# A nanobody against a Caulobacter winged helix-turn-helix regulator

A glycine, bare of any side chain, sat just past the end of a helix at the site studied here, beside a methionine and a leucine and near a second helix. The target was a winged helix-turn-helix transcriptional regulator from Caulobacter, possibly a single domain of it, and the binder was a nanobody. All structures and outcomes were computed, with a structure prediction model judging each edit and nothing measured at the bench.

Target sequence: MSISRELATPAAPTETAFPEAAATCPVERAIWIIGGRWKLLVIRALMLGGPQRYNDILRAIPQISAKELTRNLRELETAGLVAREAADPADRLAYGLTDLGASLHPAFKLLGEFGQALARPRAAASTGERD

Starting nanobody: QVQLQESGGGLVQAGGSLRLSCAASRSDYRLNLVNWYRQPPGMQRELVATIVPKDYTDYADSVKGRFTISRDRARNTVYLQMNSLKPEDTGVYYCNAYLRGRRTGPWGEYWGQGTQVTVSS

This is the structural model for those sequences.
């Protein structure tokens, strides 16, 4: 017995979501889609700032190259996590999170808690203040 | 240069309600991901509620069903509606956001000055 999803219904008529290798594990499926440093950083930038134009995202992630940003935005669009949308009255297009993309917020909250835990052991055992 | 400013705190009897507001001091700094924290007397600051783009919300278990976070995009303001207040809700409430002006690089983390909420029994 299974419970139907209450929030998201895929728009795709065929339900072709993901490489077959990850179809059996939801966590693995997520990793295949959002894995890698850049995709998570792009999603975070859009989570923090809402819809943004290409160059605004590029500035928000100083280490990313334009080539990588373009590739990762395209992949995130294909995955249904990011979409182009009008961001201002001038009809200029921006990238924003879809409803599915925004639903990642709880995962980012937990990742943030983990990131704090990683810094806390170093702060408690400090290795930066020895001279 | 930009600051977050909370308002709406005060003294209220248990069971009462308050609405806190958080606004950025400059209109070109948009409130998108905003947290409310609180610091009870003598305790550490704790996360109370979050709102993110597409108006997804998340709440601490201790306030679920009683507190509602919301956003007014036209006023660039985030609210925390606090109902059915309990003495345990007493503390200083802070808004926290990641802000970036146009073309200014990475996001900075900002905190407001805090607003006192006191719930009397």
């Amino acid at each position: 017995m299974s419970i139907s999803r209450e929030l998201a219904t895929p728009a795709a008529p065929t339900e072709t979501a993901f490489p077959e290798a990850a179809a059996t594990c939801p966590v693995e499926r997520a990793i295949w889609i959002i894995g890698g440093r850049w995709k998570l950083l792009v999603i975070r930038a859009l989570m923090l700032g809402g819809p943004q134009r290409y160059n605004d995202i590029l500035r928000a992630i100083p280490q990313i190259s334009a080539k990588e940003l373009t590739r990762n935005l395209r992949e995130l669009e294909t995955a249904g996590l990011v979409a182009r949308e009008a961001a201002d009255p001038a009809d200029r297009l921006a990238y924003g999170l879809t409803d599915l993309g925004a639903s990642l917020h709880p995962a980012f909250k937990l990742l943030g808690e983990f990131g704090q835990a990683l810094a806390r052991p170093r702060a408690a055992a400090s290795t930066g203040e020895r001279d | 240069q930009v600051q977050l400013q909370e308002s709406g705190g005060g003294l209220v009897q248990a069971g009462g309600s308050l609405r806190l507001s958080c606004a950025a001091s400059r209109s070109d700094y948009r409130l998108n991901l905003v947290n409310w924290y609180r610091q009870p007397p003598g305790m550490q600051r704790e996360l109370v509620a979050t709102i993110v783009p597409k108006d997804y919300t998340d709440y601490a278990d201790s306030v679920k069903g009683r507190f509602t976070i919301s956003r007014d995009r036209a006023r660039n303001t985030v609210y925390l509606q606090m109902n059915s207040l309990k003495p345990e809700d007493t503390g200083v409430y802070y808004c926290n956001a990641y802000l970036r002006g146009r073309r200014t690089g990475p996001w900075g983390e900002y905190w407001g000055q805090g607003t006192q909420v006191t719930v009397s029994s």

Numbering is sequential along each chain and follows no antibody scheme. Initially, the binder's CDR1 and CDR3 lay against target Met47, Leu48 and Gly49, while CDR2 reached the helix bearing target Ala102, His105 and Lys109. Each step was compared with the parent, the best design up to that point.

## The edge of CDR2 and the CDR3 loop

In the first step, serine in place of the binder's Asp58 was predicted to be harmful. The CDR2 aspartate had formed a salt bridge with target Lys109, which a short, neutral serine could not reproduce, and the variant had no reliable placement on the target.

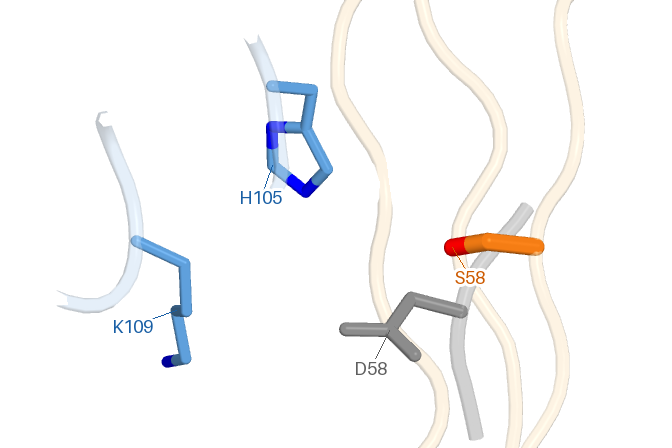
Serine in place of Asp58 near target His105 and Lys109, with the old side chain gray, the new one orange and target residues blue. These views use one predicted model apiece and draw its polar contacts as dashes; the text follows the consensus of the predictions, so the two can differ.

Tyrosine in place of Arg100, in CDR3, was computed to be highly favorable and gave a new parent. The arginine had merely rested on target Ala60, whereas the tyrosine packed against Gln52 and Asp56 and hydrogen-bonded to the latter. The binder's Arg30 also gained hydrogen bonds to the backbone of target Gly49 and Pro51, so the benefit probably extended across both loops.

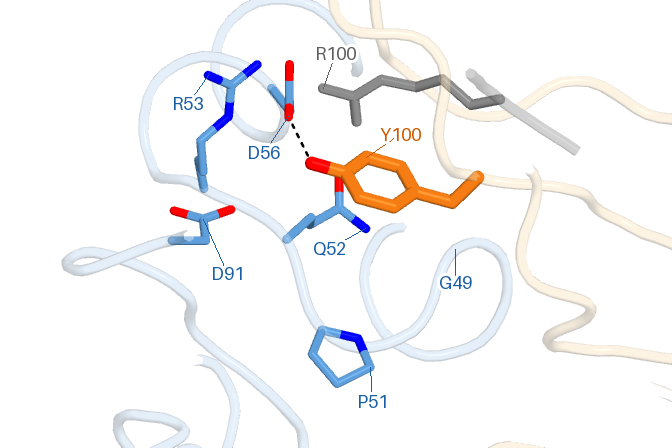
Tyrosine in place of Arg100 near target Gly49, Pro51, Gln52 and Asp56, with the old binder laid onto the new pose.

A step combining glycine in place of Lys54, arginine in place of Tyr100 and leucine in place of Pro106 was predicted to be severely damaging. The parent had used Lys54 for a salt bridge with target Asp99, Tyr100 to hold Asp56, and Pro106 to touch Ala60. No dependable pose emerged, and the loss could not be assigned to any one edit.

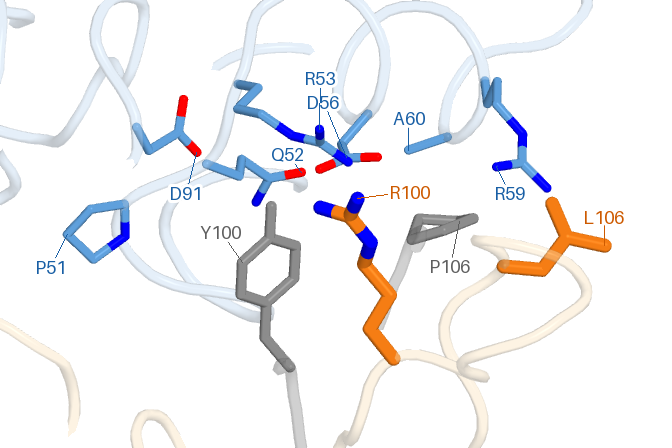
Arginine in place of Tyr100 and leucine in place of Pro106 near target Gln52, Asp56 and Ala60, with the variant laid onto the parent's pose.

With glutamate in place of Asp58, the binder was predicted to bind more weakly. The longer acid hydrogen-bonded to target His105 instead of pairing with Lys109, and the binder's Tyr56 lost its contact with Ser103. Keeping the charge was apparently not enough.

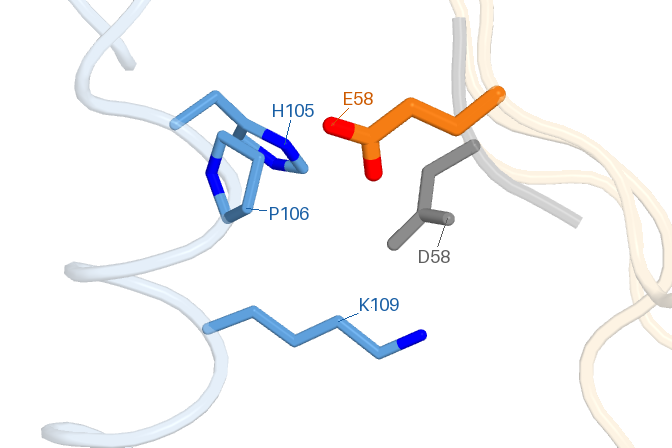
Glutamate in place of Asp58 beside target His105, Pro106 and Lys109.

Valine in place of Trp107, in CDR3, was predicted to be helpful and was carried forward. The indole had lain across target Ala45, Leu48, Gly49 and Ala60, while the valine touched only Gly49 and Gln52. This smaller footprint did not explain the gain, though reduced bulk may have let the loop settle more easily.

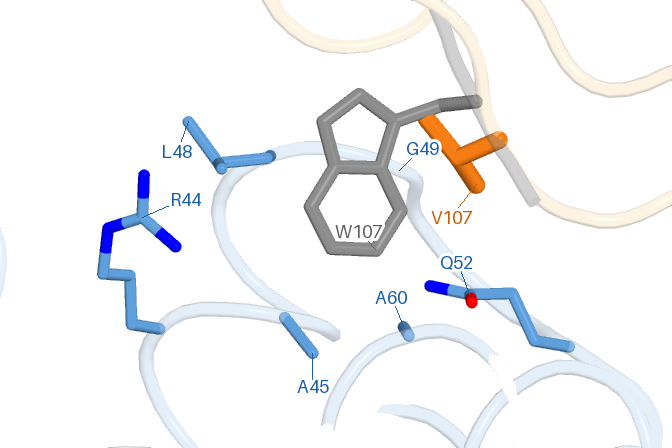
Valine in place of Trp107 among target Ala45, Leu48, Gly49, Gln52 and Ala60.

## The helical face and the loop around target Gly49

Glutamate in place of the binder's Tyr56 made the design much less likely to bind, by the model. The CDR2 ring had packed against target Ser103, and the variant found no convincing pose. A negative charge may have been unwelcome so near target Asp99.

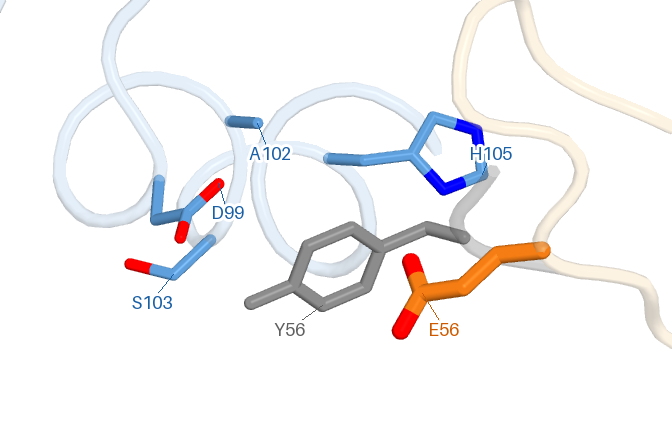
Glutamate in place of Tyr56 near target Asp99, Ala102, Ser103 and His105.

Together, valine in place of Leu33, glutamine in place of Tyr98 and leucine in place of Tyr100 were computed to be strongly unfavorable. Leu33 and Tyr98 had covered target Leu48, with Leu33 also reaching Met47, and Tyr100 had hydrogen-bonded to Asp56 and the Arg53 backbone. The edits reduced hydrophobic cover and removed a polar anchor at once, either of which might explain why the pose became uncertain.

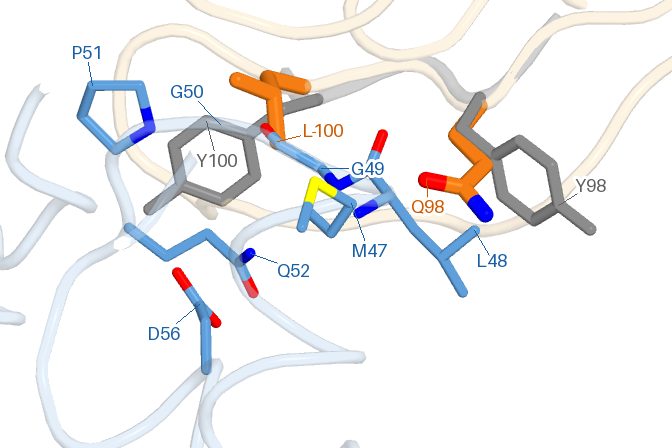
Leucine in place of Tyr100 and glutamine in place of Tyr98 near target Leu48, Gln52 and Asp56, with the variant laid onto the parent's pose.

The next step brought asparagine in place of Lys54, arginine in place of Tyr100 and leucine in place of Arg102; it was predicted to be advantageous, and all three edits entered the parent. Asn54 traded the lysine's salt bridge with target Asp99 for a hydrogen bond to the Leu97 backbone. Arg100 now formed a salt bridge with target Asp56 and a hydrogen bond to the Pro51 backbone, neither of which it had made at the start. The binder's Thr104 also engaged Asp56, although Arg30 lost its hydrogen bonds and Leu102 gave up the former salt bridge with target Asp88. The credit could not be divided, but the value of arginine at position 100 seemed to depend on its surroundings.

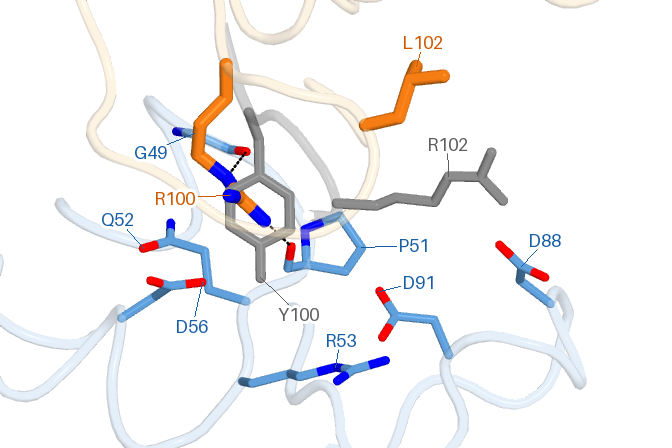
Arginine in place of Tyr100 and leucine in place of Arg102 near target Pro51, Gln52, Asp56 and Asp88.

A variant with methionine in place of Leu31, glycine in place of Asn54 and tryptophan in place of Val107 was predicted to bind more weakly. Position 31, in CDR1, made no lasting contact either way. Gly54 lost the hold on target Leu97, while Trp107 added packing on Leu48. The result agreed with the earlier preference for valine without isolating it.

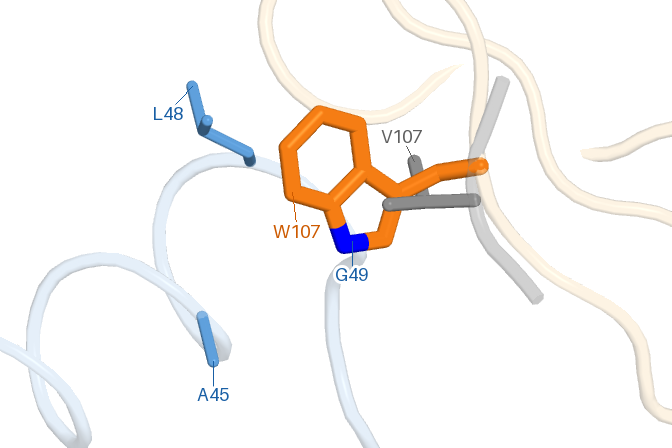
Tryptophan in place of Val107 beside target Ala45, Leu48 and Gly49.

Asparagine in place of Gly101 was predicted to be very harmful. Neither residue steadily touched the target, yet the neighboring Arg100 lost its packing on target Gly49 and Gln52 and its salt bridge with Asp56. The glycine probably allowed a CDR3 backbone shape that presented the arginine.

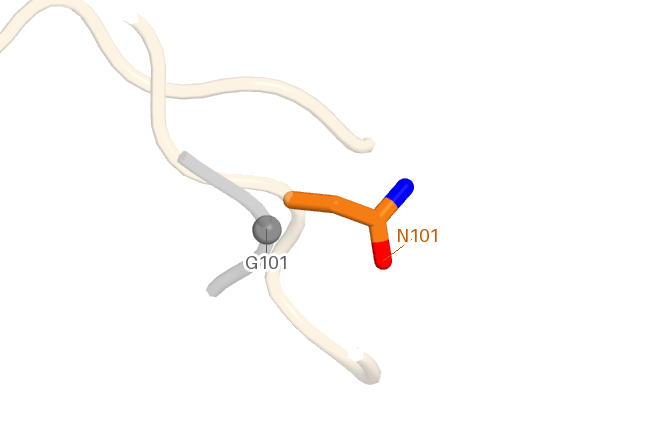
Asparagine in place of Gly101, with no target residue close enough to be drawn.

## CDR2 and its neighboring loops

Asparagine in place of the binder's Tyr56 was predicted to be harmless, and the parent was retained. The ring had covered target Ala102, Ser103, His105 and Pro106, whereas the amide only grazed the surface. That packing therefore appeared dispensable, which pointed to charge as the trouble with glutamate, albeit in an earlier parent.

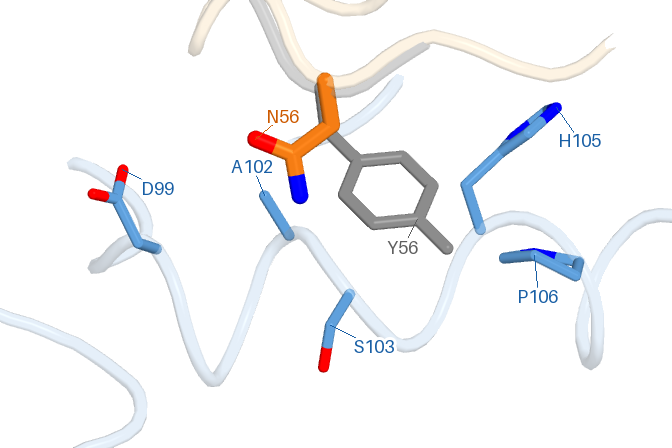
Asparagine in place of Tyr56 near target Asp99, Ala102, Ser103, His105 and Pro106.

The combination of asparagine in place of Asp58, arginine in place of Tyr98 and methionine in place of Gly105 was computed to be unfavorable. Asp58 had by now only skimmed the target, and Asn58 rested on Pro106. Arg98 still packed on target Leu48 but brought a positive charge near Arg44, while Met105 lost the glycine's backbone hydrogen bond to Asp56. The binder's Asn32 also released target Gly49. These changes plausibly outweighed a new salt bridge from binder Arg103 to target Asp91.

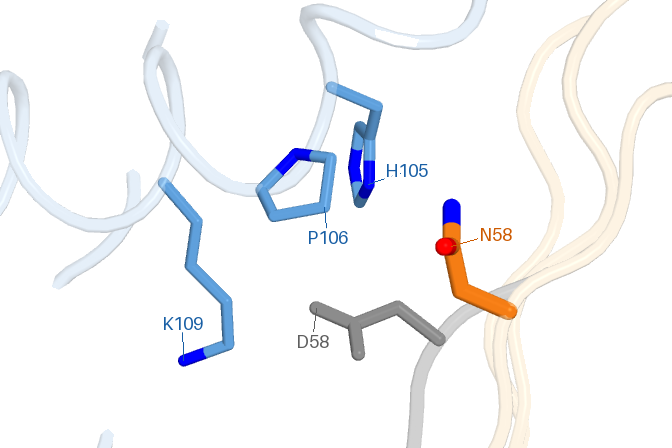
Asparagine in place of Asp58 beside target His105, Pro106 and Lys109.

With isoleucine in place of Asn32, valine in place of Tyr56 and tyrosine in place of Thr104, the design was far less likely to bind, by the model. The pose changed. Ile32 lay on target Asp99 and Ala102, Val56 lost steady contact, and Tyr104 reached Pro51, Ala86 and Ala87. Losing the hydrogen bonds from Asn32 to target Gly49 and from Thr104 to Asp56 may have freed the binder to shift.

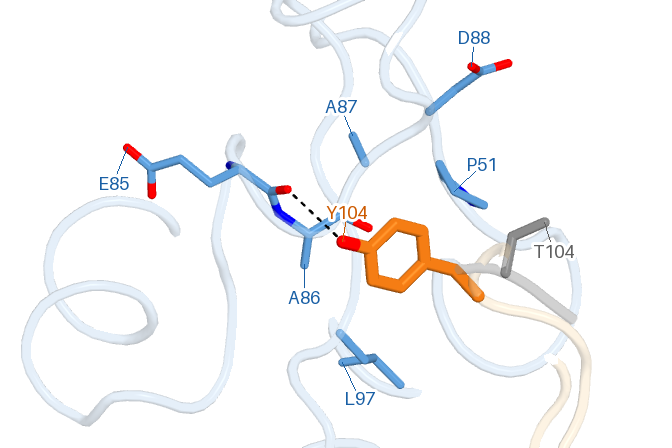
Tyrosine in place of Thr104 near target Pro51, Ala86 and Ala87, with the old binder laid onto the new pose.

Phenylalanine in place of Tyr56 was predicted to be tolerated, with no real change, and was not adopted. Its ring covered the same stretch of target helix, suggesting that the hydroxyl contributed little.

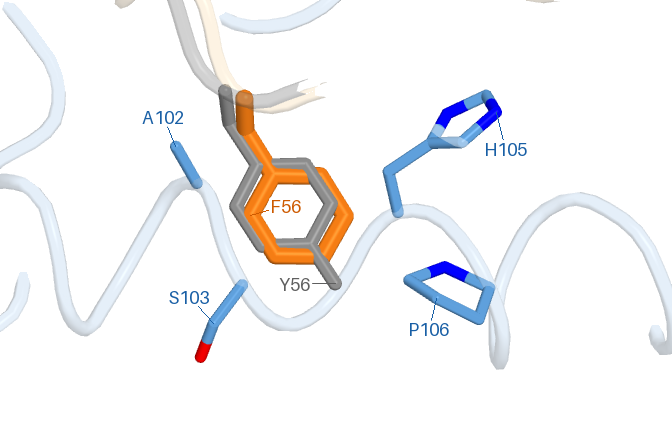
Phenylalanine in place of Tyr56 against target Ala102, Ser103, His105 and Pro106.

## CDR3 at target Asp56

Aspartate in place of Arg100 was predicted to be highly damaging. An acid could not replace the salt bridge with target Asp56 and would be expected to repel it. Position 100 lost steady contact, and the binder's Thr104 lost its hydrogen bond to Asp56 as well.

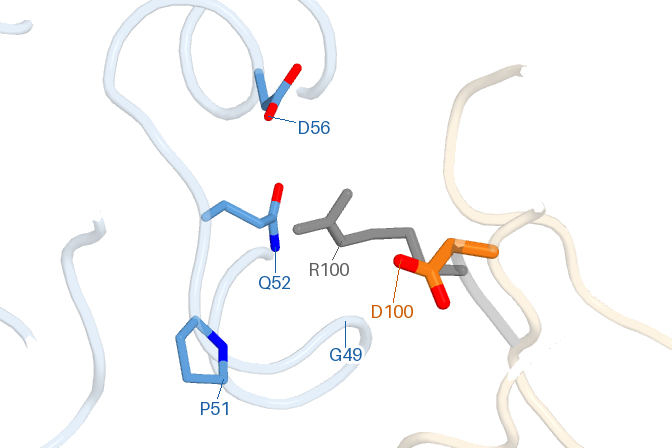
Aspartate in place of Arg100 near target Gly49, Pro51, Gln52 and Asp56.

Alanine in place of Arg100 was computed to be strongly unfavorable too. Its methyl group kept none of the arginine's contacts with target Gly49, Pro51, Gln52 or Asp56. Since alanine carries no charge, losing those contacts seemed sufficient even without repulsion.

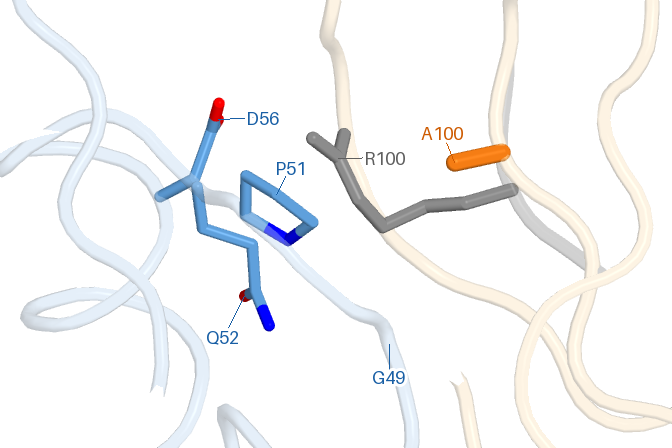
Alanine in place of Arg100 near target Gly49, Pro51, Gln52 and Asp56.

## What the target wanted from a binder

The best design came from the eighth step. It differed from the start by Asn54, Leu102 and Val107, with Arg100 restored, and was predicted to bind much more tightly, through a confidently modelled interface.

Final nanobody: QVQLQESGGGLVQAGGSLRLSCAASRSDYRLNLVNWYRQPPGMQRELVATIVPNDYTDYADSVKGRFTISRDRARNTVYLQMNSLKPEDTGVYYCNAYLRGLRTGPVGEYWGQGTQVTVSS

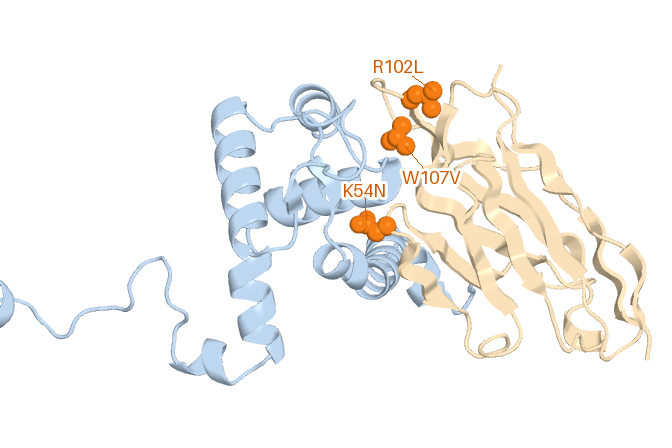
The final complex, with the target pale blue, the binder pale orange and the side chains that differ from the start as orange spheres.

The predictions favored a long hydrogen-bond donor at binder position 100, tyrosine or arginine according to context, directed at target Gln52 and Asp56. They also favored glycine at 101 and valine over tryptophan at 107. Thr104 and Gly105 added hydrogen bonds to target Asp56, Asn32 held the Gly49 backbone, Leu33 and Tyr98 supplied hydrophobic cover for Leu48, and Asn54 reached Leu97, though these positions were only edited in combinations. In CDR2, the model preferred aspartate at 58 and accepted a neutral ring or amide at 56. It argued against an acid at binder position 56, a small or acidic residue at 100, and edits that disturb the CDR3 backbone facing target Asp56.